# Mutating a nanobody against fibrinogen-like protein 1

The starting design is a nanobody (VHH) that meets its target mainly through its CDR3 loop, with support from CDR1, CDR2 and the framework. The target is fibrinogen-like protein 1 from Drosophila bipectinata, possibly a single domain of it. All structures and binding effects here are computed, and none is measured.

Target sequence: MQLPGSDPLKVVCLSDSELGSGWLMIYRKHYNSPKLNRTYEDFDSGFGDLGTDSIPYYFIGLNRLHILTSGMAHEVILTTFPLGRRRCEHFVIGDRREGFKVKSIANCTGDDIWLSPKQGSKFSTFDQDEDGVPGRNLVKEEGFGWWFDPDMSRISHESDHIGVFIRRTG

Starting nanobody: DVQLQESGGGLVQAGGSLRLSCAASGSISGILQMGWWRQAPGKEREFVARIDRDGTKELADSVKGRFTISIDSAENTLALQMNRLKPEDTAVYYCFAVLELPYWGQGTQVTVSS

Structure prediction before any mutation:
Amino acid sequence: MQLPGSDPLKVVCLSDSELGSGWLMIYRKHYNSPKLNRTYEDFDSGFGDLGTDSIPYYFIGLNRLHILTSGMAHEVILTTFPLGRRRCEHFVIGDRREGFKVKSIANCTGDDIWLSPKQGSKFSTFDQDEDGVPGRNLVKEEGFGWWFDPDMSRISHESDHIGVFIRRTG
Amino acid sequence: DVQLQESGGGLVQAGGSLRLSCAASGSISGILQMGWWRQAPGKEREFVARIDRDGTKELADSVKGRFTISIDSAENTLALQMNRLKPEDTAVYYCFAVLELPYWGQGTQVTVSS
């Protein structure tokens, strides 16, 4: 599958007996890995290494995610460790001018995950703080780029394993 | 998918030892990490120990010096050696494995009597 905007980034698909098939990986972080502590420009364009001999890390790119989720309706699954699997519909990410905000996320089922992106939340990196928490930078505290919001500032967690996958809805 | 089966739980007197095992089957070639969490009655599940693909181990402070985590690669079996058990160690112990998704076993009961 070739994605708009950039050619070299690999596409990873997931099939699972419970979740079904056709899931596209958009975000992968191994716990304690610093590899997702990247600049806003890196998150815009995407990055990753899913090689067999290393701890994998991956982000599809905010621009690609915007194009994919705006062009066709998508559902999203978020997984965190130790407990957390949450599935939502109508997942849409805005463009750069909107701070790559979560424009839509609805009809969520499954576990309450502290990292669940909220509608309206913008994407933050250590060099671009959009978390809405004055005097703090949640990316610097947590060590990865994400759609942080003020509610996430009240929760103390060890570095999580994070996986995010999207699938077109029919 | 990965299936995980715990064994070795049971009743033991304080100061005693138990060895838990977790056998992994199914699509196991991509396992990045394995470990143990436990849940006491009325409490949240808490971390006990983990081992990464590269052999790096981490144990919770409450069990350091008493518990040892290891993998038997010949049998794809994770083990937790639990020594000097205390009543506070009473819990259901869950094996976990991390691949593209996290997977959990059904749990095994460990009861430590005073």
């Amino acid at each position: 599958m070739q994605l708009p905007g950039s050619d070299p980034l690999k596409v990873v698909c997931l099939s699972d007996s419970e979740l079904g098939s056709g899931w596209l990986m958009i975000y992968r972080k191994h716990y304690n890995s610093p590899k997702l502590n990247r600049t806003y420009e890196d998150f815009d364009s995407g990055f990753g290494d899913l090689g067999t001999d290393s701890i994998p890390y991956y982000f599809i790119g905010l621009n690609r995610l915007h194009i994919l989720t705006s062009g066709m309706a998508h559902e999203v699954i978020l997984t965190t460790f130790p407990l957390g699997r949450r599935r939502c519909e109508h997942f849409v990410i805005g463009d750069r001018r909107e701070g790559f905000k979560v424009k839509s996320i609805a009809n969520c089922t499954g576990d309450d995950i502290w990292l669940s992106p909220k509608q309206g939340s913008k994407f933050s990196t250590f060099d671009q703080d959009e978390d809405g928490v004055p005097g703090r930078n949640l990316v610097k505290e947590e060590g990865f780029g994400w759609w942080f919001d003020p509610d996430m500032s009240r929760i103390s967690h060890e570095s999580d394993h994070i996986g995010v996958f999207i699938r077109r809805t029919g | 998918d990965v299936q995980l089966q715990e064994s070795g739980g049971g009743l033991v007197q304080a100061g005693g030892s138990l060895r838990l095992s977790c056998a992994a089957s199914g699509s196991i070639s991509g396992i990045l990490q394995m470990g143990w969490w436990r849940q006491a009655p009325g409490k949240e599940r808490e971390f006990v120990a983990r081992i990464d693909r590269d052999g790096t181990k981490e144990l919770a402070d409450s069990v350091k010096g008493r518990f040892t985590i290891s993998i038997d690669s010949a049998e794809n079996t994770l083990a937790l050696q639990m020594n000097r058990l205390k009543p506070e160690d009473t819990a259901v112990y869950y094996c976990f494995a991390v691949l593209e998704l996290p997977y959990w076993g059904q749990g095994t009961q460990v009861t430590v009597s005073s």

Numbering runs sequentially along each chain, without an antibody numbering scheme. In CDR3, binder Leu101 lies against target Leu14, Asp16, Leu19 and Phe165, while binder Glu100 forms a salt bridge with target Arg28. The binder's Trp37, Phe96, Val98, Pro102 and Trp104 gather around target Phe81, and its Gln33, Arg50 and Asp52 hydrogen-bond to target Tyr31.

Each trial mutates the working design, the best so far, and is compared with it.

## Trial 1: arginine 50 to isoleucine

Problem. How does a branched hydrocarbon fare at this CDR2 position?

Solution. The variant ranks worse and is dropped. Binder Arg50 rests on target Tyr31 and hydrogen-bonds to it, whereas the mutant has no reliable pose. Isoleucine is shorter and cannot make that bond, which may explain the loss.

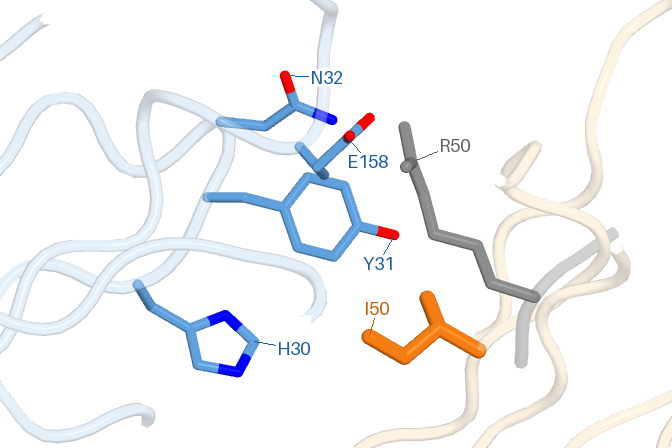
Arginine 50 to isoleucine near target His30, Tyr31 and Glu158, with the old side chain gray, the new one orange and target residues blue. Throughout, dashed lines are the polar contacts of just the one model drawn; the text counts only contacts that most of the models share.

## Trial 2: aspartate 52 to asparagine, leucine 101 to tyrosine, tyrosine 103 to threonine

Problem. What follows from one CDR2 mutation and two in CDR3?

Solution. Computed binding goes down, and the starting design stays. The mutations put at risk binder Asp52's hydrogen bond to target Tyr31, Tyr103's to target Asp16, and Leu101's snug packing. With no dependable pose, none can be singled out.

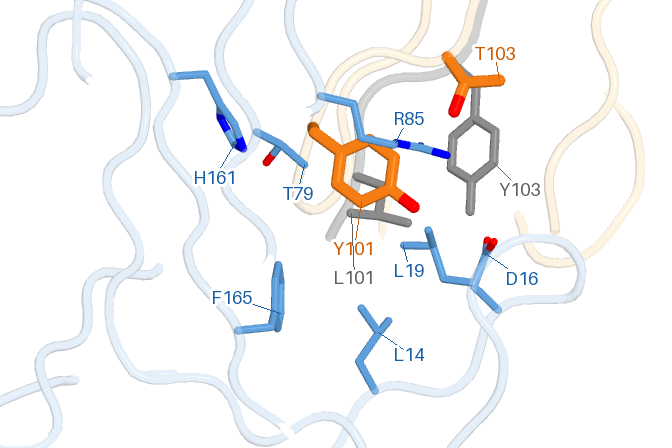
Leucine 101 to tyrosine and tyrosine 103 to threonine, overlaid on the earlier pose near target Leu14, Asp16 and Phe165.

## Trial 3: arginine 53 to lysine, valine 98 to serine, tyrosine 103 to leucine

Problem. Does a shorter cation in CDR2, with two CDR3 mutations, change the ranking?

Solution. This set scores below the working design and is discarded. Originally, binder Arg53 bonds to the backbone of target Thr52, and Val98 touches target Phe81 and His161. The variant's placement is uncertain, but serine offers less nonpolar surface, and leucine lacks the hydroxyl for bonding to target Asp16.

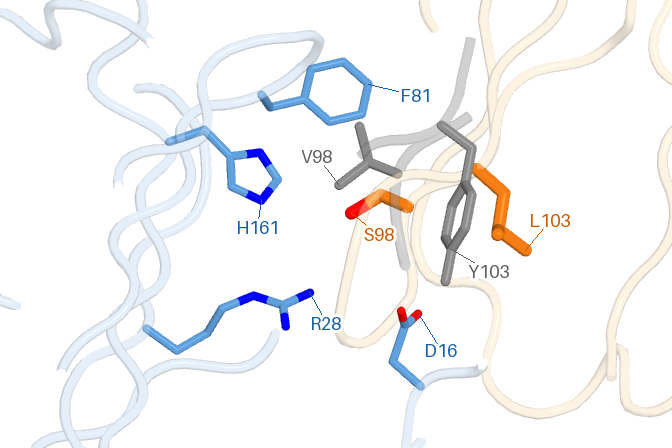
Valine 98 to serine and tyrosine 103 to leucine beside target Asp16, Phe81 and His161.

## Trial 4: leucine 101 to asparagine

Problem. What does a polar side chain of similar size do in CDR3?

Solution. It is inferior by the score, so leucine remains. No trustworthy pose emerges. An amide is probably a poor match for the hydrophobic patch of target Leu14, Leu19 and Phe165 that leucine covers.

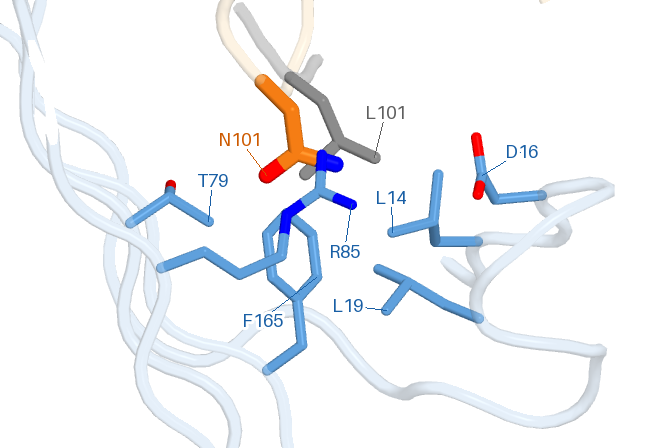
Leucine 101 to asparagine, overlaid on the earlier pose near target Leu14, Leu19 and Phe165.

## Trial 5: glutamate 100 to tryptophan

Problem. What happens when a CDR3 acid becomes a large aromatic?

Solution. Computed binding goes up sharply, and this becomes the working design. Glutamate touches target Leu14 and pairs with Arg28. Tryptophan gives up the salt bridge, keeps the backbone hydrogen bond to Arg28, and spreads across target Val12, Leu14, Met25, Arg28, Pro56 and Phe165. Burying this largely hydrophobic surface appears to outweigh both the lost charge pair and binder Asp52's lost hold on target Tyr31.

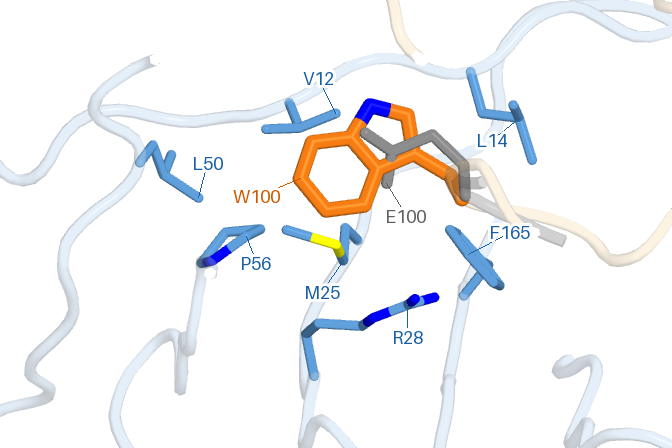
Glutamate 100 to tryptophan among target Val12, Leu14, Met25, Arg28, Pro56 and Phe165.

## Trial 6: arginine 53 to lysine, leucine 99 to alanine, tryptophan 100 to tyrosine

Problem. How do three smaller side chains in CDR2 and CDR3 compare?

Solution. They rank worse and are not kept. Binder Ala99 preserves the backbone bond to target Arg28, but Tyr100 no longer packs against target Leu14, Arg28 or Pro56. Binder Lys53 keeps the bond to target Thr52 and loses the one arginine now makes to Ser54. Either shortfall could matter.

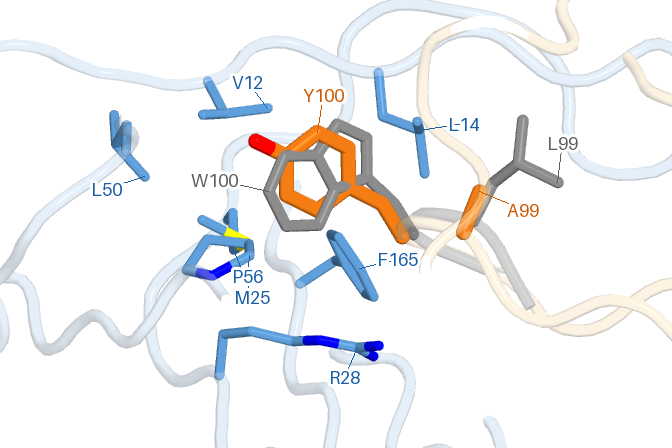
Tryptophan 100 to tyrosine and leucine 99 to alanine near target Met25, Arg28 and Phe165.

## Trial 7: leucine 32 to glutamate, aspartate 52 to tyrosine, aspartate 54 to tyrosine

Problem. What comes of an acid in CDR1 and two aromatics in CDR2?

Solution. The variant scores far below the working design and is set aside. Binder Glu32 gains a salt bridge to target Arg28, Tyr54 settles on the target loop from Thr52 to Ile55, and Tyr52 only grazes the surface. Meanwhile, binder Gln33 and Val98 lose target His161, and Arg53 loses its bond to target Thr52. The new contacts may come at the expense of established ones.

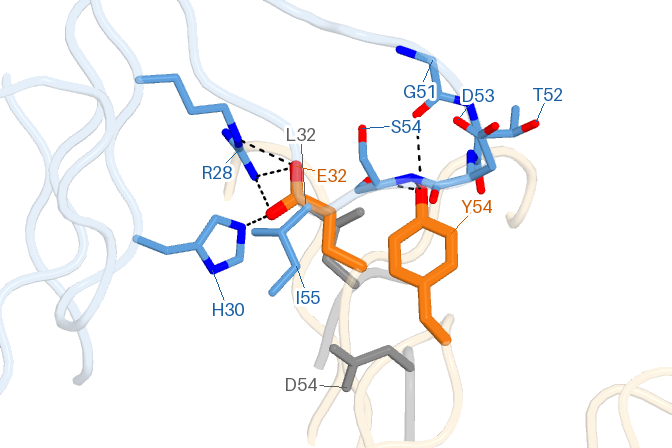
Aspartate 54 to tyrosine and leucine 32 to glutamate near target Arg28, Thr52, Ser54 and Ile55.

## Trial 8: glutamine 33 to leucine, aspartate 52 to phenylalanine, arginine 53 to lysine, leucine 101 to valine

Problem. How does this mostly nonpolar set, spanning all three CDRs, perform?

Solution. Computed binding goes down steeply, so the working design stands. No convincing pose is found. Leucine cannot reproduce binder Gln33's hydrogen bond to target His161, and valine may be too short for the patch around target Phe165, but the causes cannot be separated.

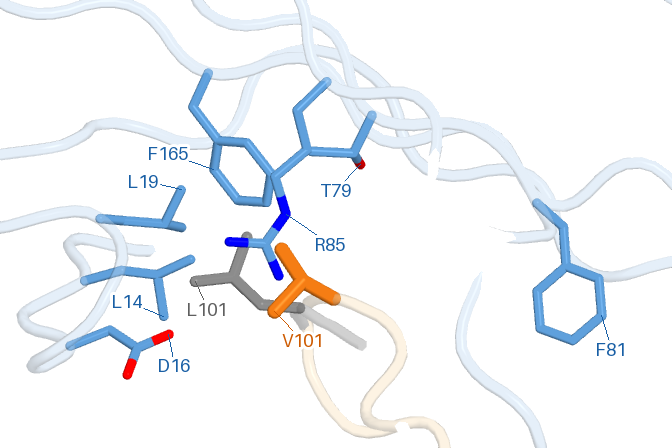
Leucine 101 to valine near target Leu14, Leu19 and Phe165.

## Trial 9: leucine 32 to glutamine, arginine 50 to asparagine, arginine 53 to lysine, leucine 101 to asparagine

Problem. Where does a polar set across the same loops rank?

Solution. It ranks far worse and is abandoned, with no settled pose. The binder loses Leu32, which touches target Pro56, and Arg50, which by now also pairs with target Glu158. Asn101, already unfavorable alone, probably contributes.

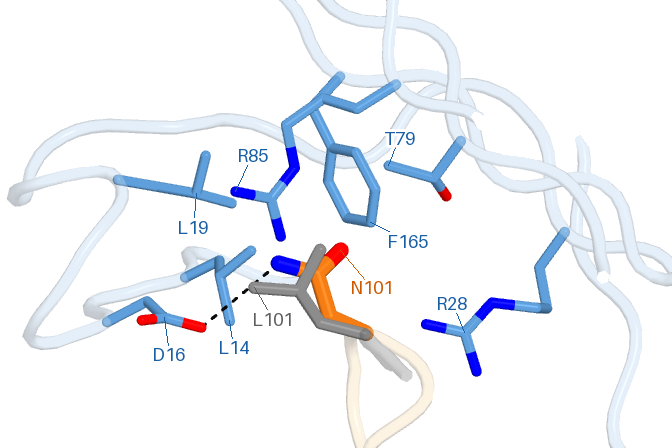
Leucine 101 to asparagine near target Leu14, Leu19, Arg28 and Phe165.

## Trial 10: leucine 99 to glycine

Problem. What does removing this CDR3 side chain do?

Solution. The score is essentially unchanged, and leucine stays. Both residues bond to target Arg28 through the backbone, suggesting that the side chain matters little. Elsewhere, binder Trp37 gains target Phe81, while Leu101 loses target Phe165 and Tyr103 loses its bond to target Asp16.

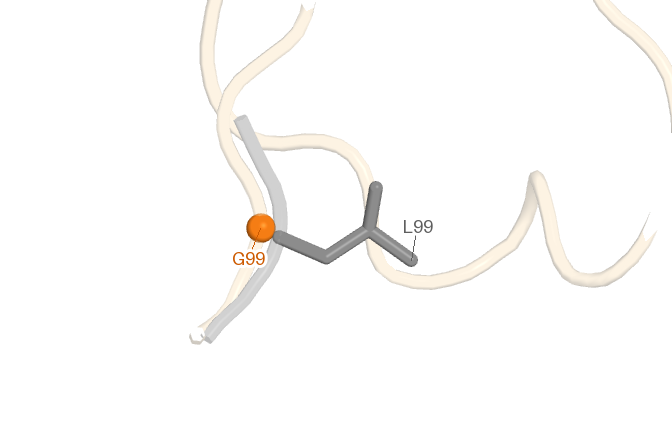
Leucine 99 to glycine, with no target residue near enough to draw.

## Trial 11: leucine 32 to proline, glutamine 33 to serine, valine 98 to isoleucine, leucine 99 to alanine

Problem. What is the effect of paired mutations in CDR1 and CDR3?

Solution. The variant is superior by the score, and all four carry forward. Binder Pro32 still touches target Pro56, Ala99 keeps its backbone bond, and Ser33 gives up glutamine's bond to target His161. The longer Ile98 reaches target Tyr31 as well as Phe81 and His161. Binder Arg53 adds a bond to target Gly51, although Arg50 and Trp100 lose hydrogen bonds. Fuller packing or a stiffer CDR1 might help, but no mutation is isolated.

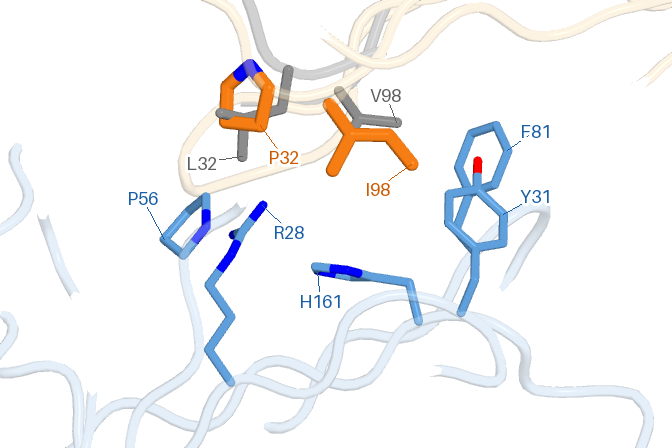
Valine 98 to isoleucine and leucine 32 to proline near target Tyr31, Pro56, Phe81 and His161.

## Trial 12: serine 33 to arginine

Problem. How does a long cation fare in CDR1?

Solution. It scores below serine, which is retained. Serine hardly meets the target, while arginine lies on target His30 and forms a salt bridge with Asp160. Its bulk may displace its neighbors: binder Asp52, Asp54 and Ile98 lose contacts with target His30, Ile55 and Tyr31, respectively.

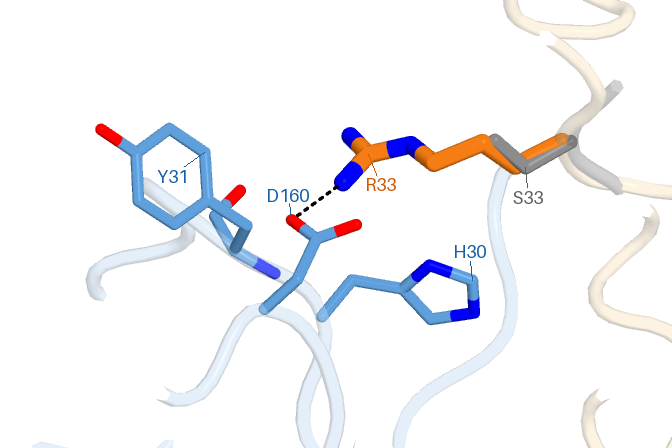
Serine 33 to arginine beside target His30, Tyr31 and Asp160.

## Trial 13: isoleucine 98 to leucine

Problem. Does moving a branch in this CDR3 side chain matter?

Solution. The two rank about level, and isoleucine stays. Leucine keeps target Tyr31 and His161 but leaves Phe81, while binder Trp104 picks up target Leu83. The site seems to accept either shape.

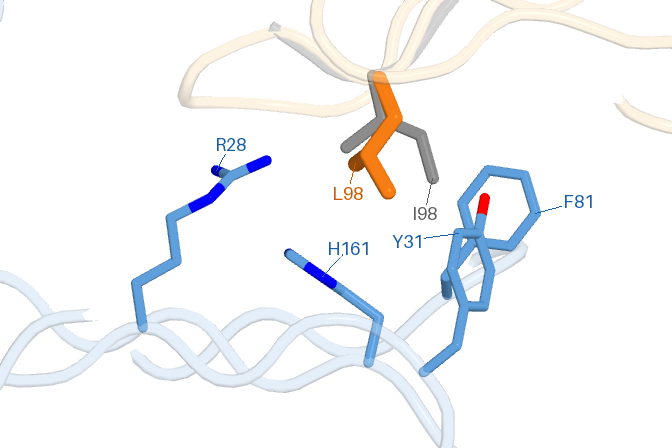
Isoleucine 98 to leucine among target Tyr31, Phe81 and His161.

## Trial 14: methionine 34 to arginine, lysine 57 to isoleucine, leucine 101 to isoleucine

Problem. What results from one mutation in each CDR?

Solution. This combination ranks better and becomes the working design. Binder positions 34 and 57 make no lasting target contact before or after. Ile101 keeps target Asp16 and Phe165 but leaves Leu14 and Leu19, while binder Trp100 loses Leu14 and recovers its backbone bond to target Arg28. These contacts do not clearly explain the gain.

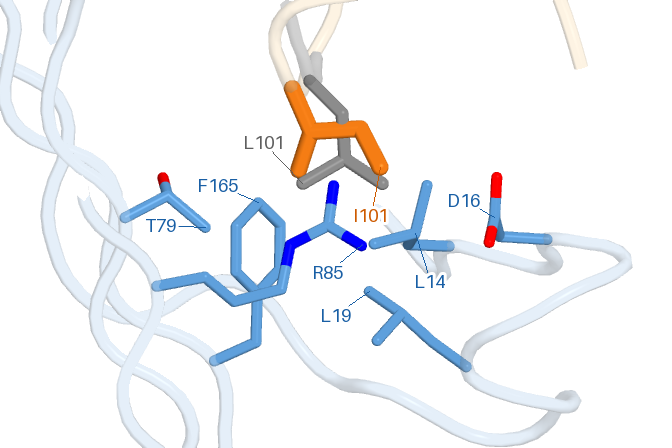
Leucine 101 to isoleucine near target Leu14, Asp16, Leu19 and Phe165.

## Trial 15: arginine 53 to tryptophan

Problem. What does a large aromatic do at this CDR2 position?

Solution. Computed binding goes down a long way, so arginine remains. Arginine hydrogen-bonds to the backbone of target Gly51, Thr52 and Ser54, whereas tryptophan merely leans on target Asp53, Ser54 and Ile55. Binder Asp52, Asp54 and Trp100 also shed contacts. This loop's backbone probably favors arginine's spread of hydrogen-bond donors over bulk.

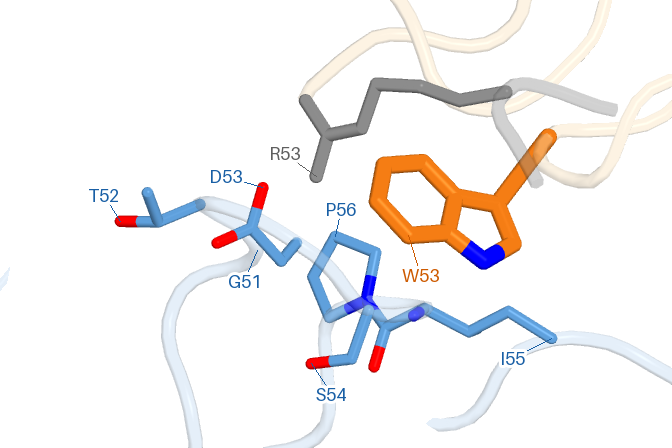
Arginine 53 to tryptophan beside the target loop from Gly51 to Pro56.

## Trial 16: isoleucine 101 to leucine

Problem. What happens when this CDR3 position reverts?

Solution. The score barely moves, and isoleucine is kept. Leucine regains target Leu14 and Leu19, while binder Trp100 trades its backbone bond to target Arg28 for contact with Leu14. The tie suggests that the gain in trial 14 comes from position 34, position 57 or both, perhaps through loop shape.

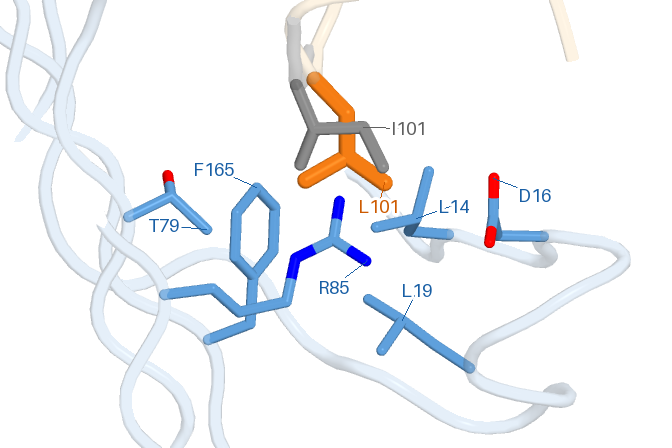
Isoleucine 101 to leucine near target Leu14, Leu19 and Phe165.

## Trial 17: arginine 53 to phenylalanine, aspartate 54 to isoleucine, isoleucine 98 to leucine, tryptophan 100 to tyrosine

Problem. How do these paired mutations in CDR2 and CDR3 compare?

Solution. The variant is greatly inferior by the score and is dropped. Binder Phe53 and Ile54 rest on the target loop, but arginine's backbone bonds are gone. Tyr100 gains target Leu14 and loses Arg28, Leu50 and Pro56. Since Leu98 alone is neutral, positions 53 and 100 are plausible causes, though neither is isolated here.

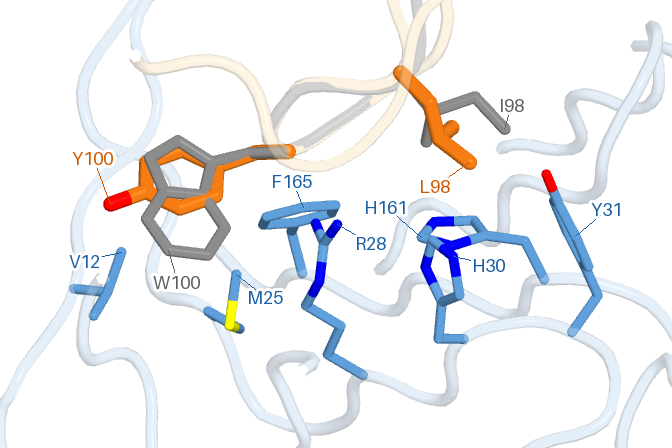
Tryptophan 100 to tyrosine and isoleucine 98 to leucine near target Met25, Arg28, Tyr31 and Phe165.

## The resulting design

The best design is the one from trial 14, which also carries the mutations of trials 5 and 11. It ranks far better than the start, and its interface is predicted with confidence.

Final nanobody: DVQLQESGGGLVQAGGSLRLSCAASGSISGIPSRGWWRQAPGKEREFVARIDRDGTIELADSVKGRFTISIDSAENTLALQMNRLKPEDTAVYYCFAIAWIPYWGQGTQVTVSS

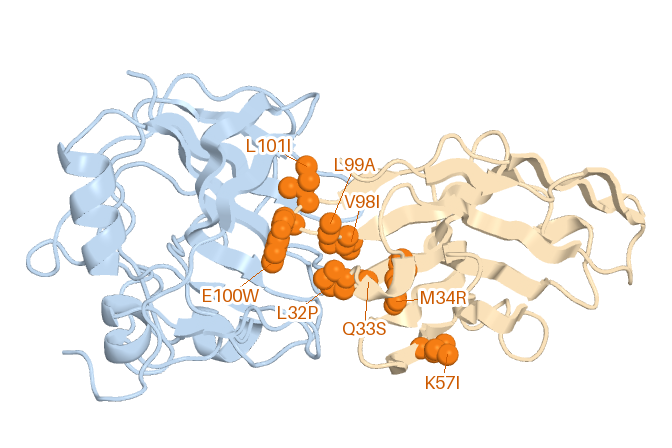
The final complex, with the target pale blue, the binder pale orange and side chains that differ from the start as orange spheres.

## What this target wants

The predictions favor tryptophan at binder position 100, covering the hydrophobic surface around target Val12, Met25, Pro56 and Phe165. Leucine or isoleucine suits both position 101, against target Phe165, and position 98, against target Tyr31 and His161. Position 99 seems to need only its backbone. Binder Trp37, Phe96, Pro102 and Trp104 enclose target Phe81, although they are never varied.

In CDR2, the predictions favor arginine at 53 for the target's loop backbone, and arginine over isoleucine at 50, beside target Tyr31. They disfavor asparagine at binder position 101, tryptophan at 53 and arginine at 33. Variants that replace Tyr103 or put tyrosine at 100 also rank worse, though always alongside other mutations. Here, computed binding gains more from covering hydrophobic surface and preserving backbone hydrogen bonds than from adding salt bridges.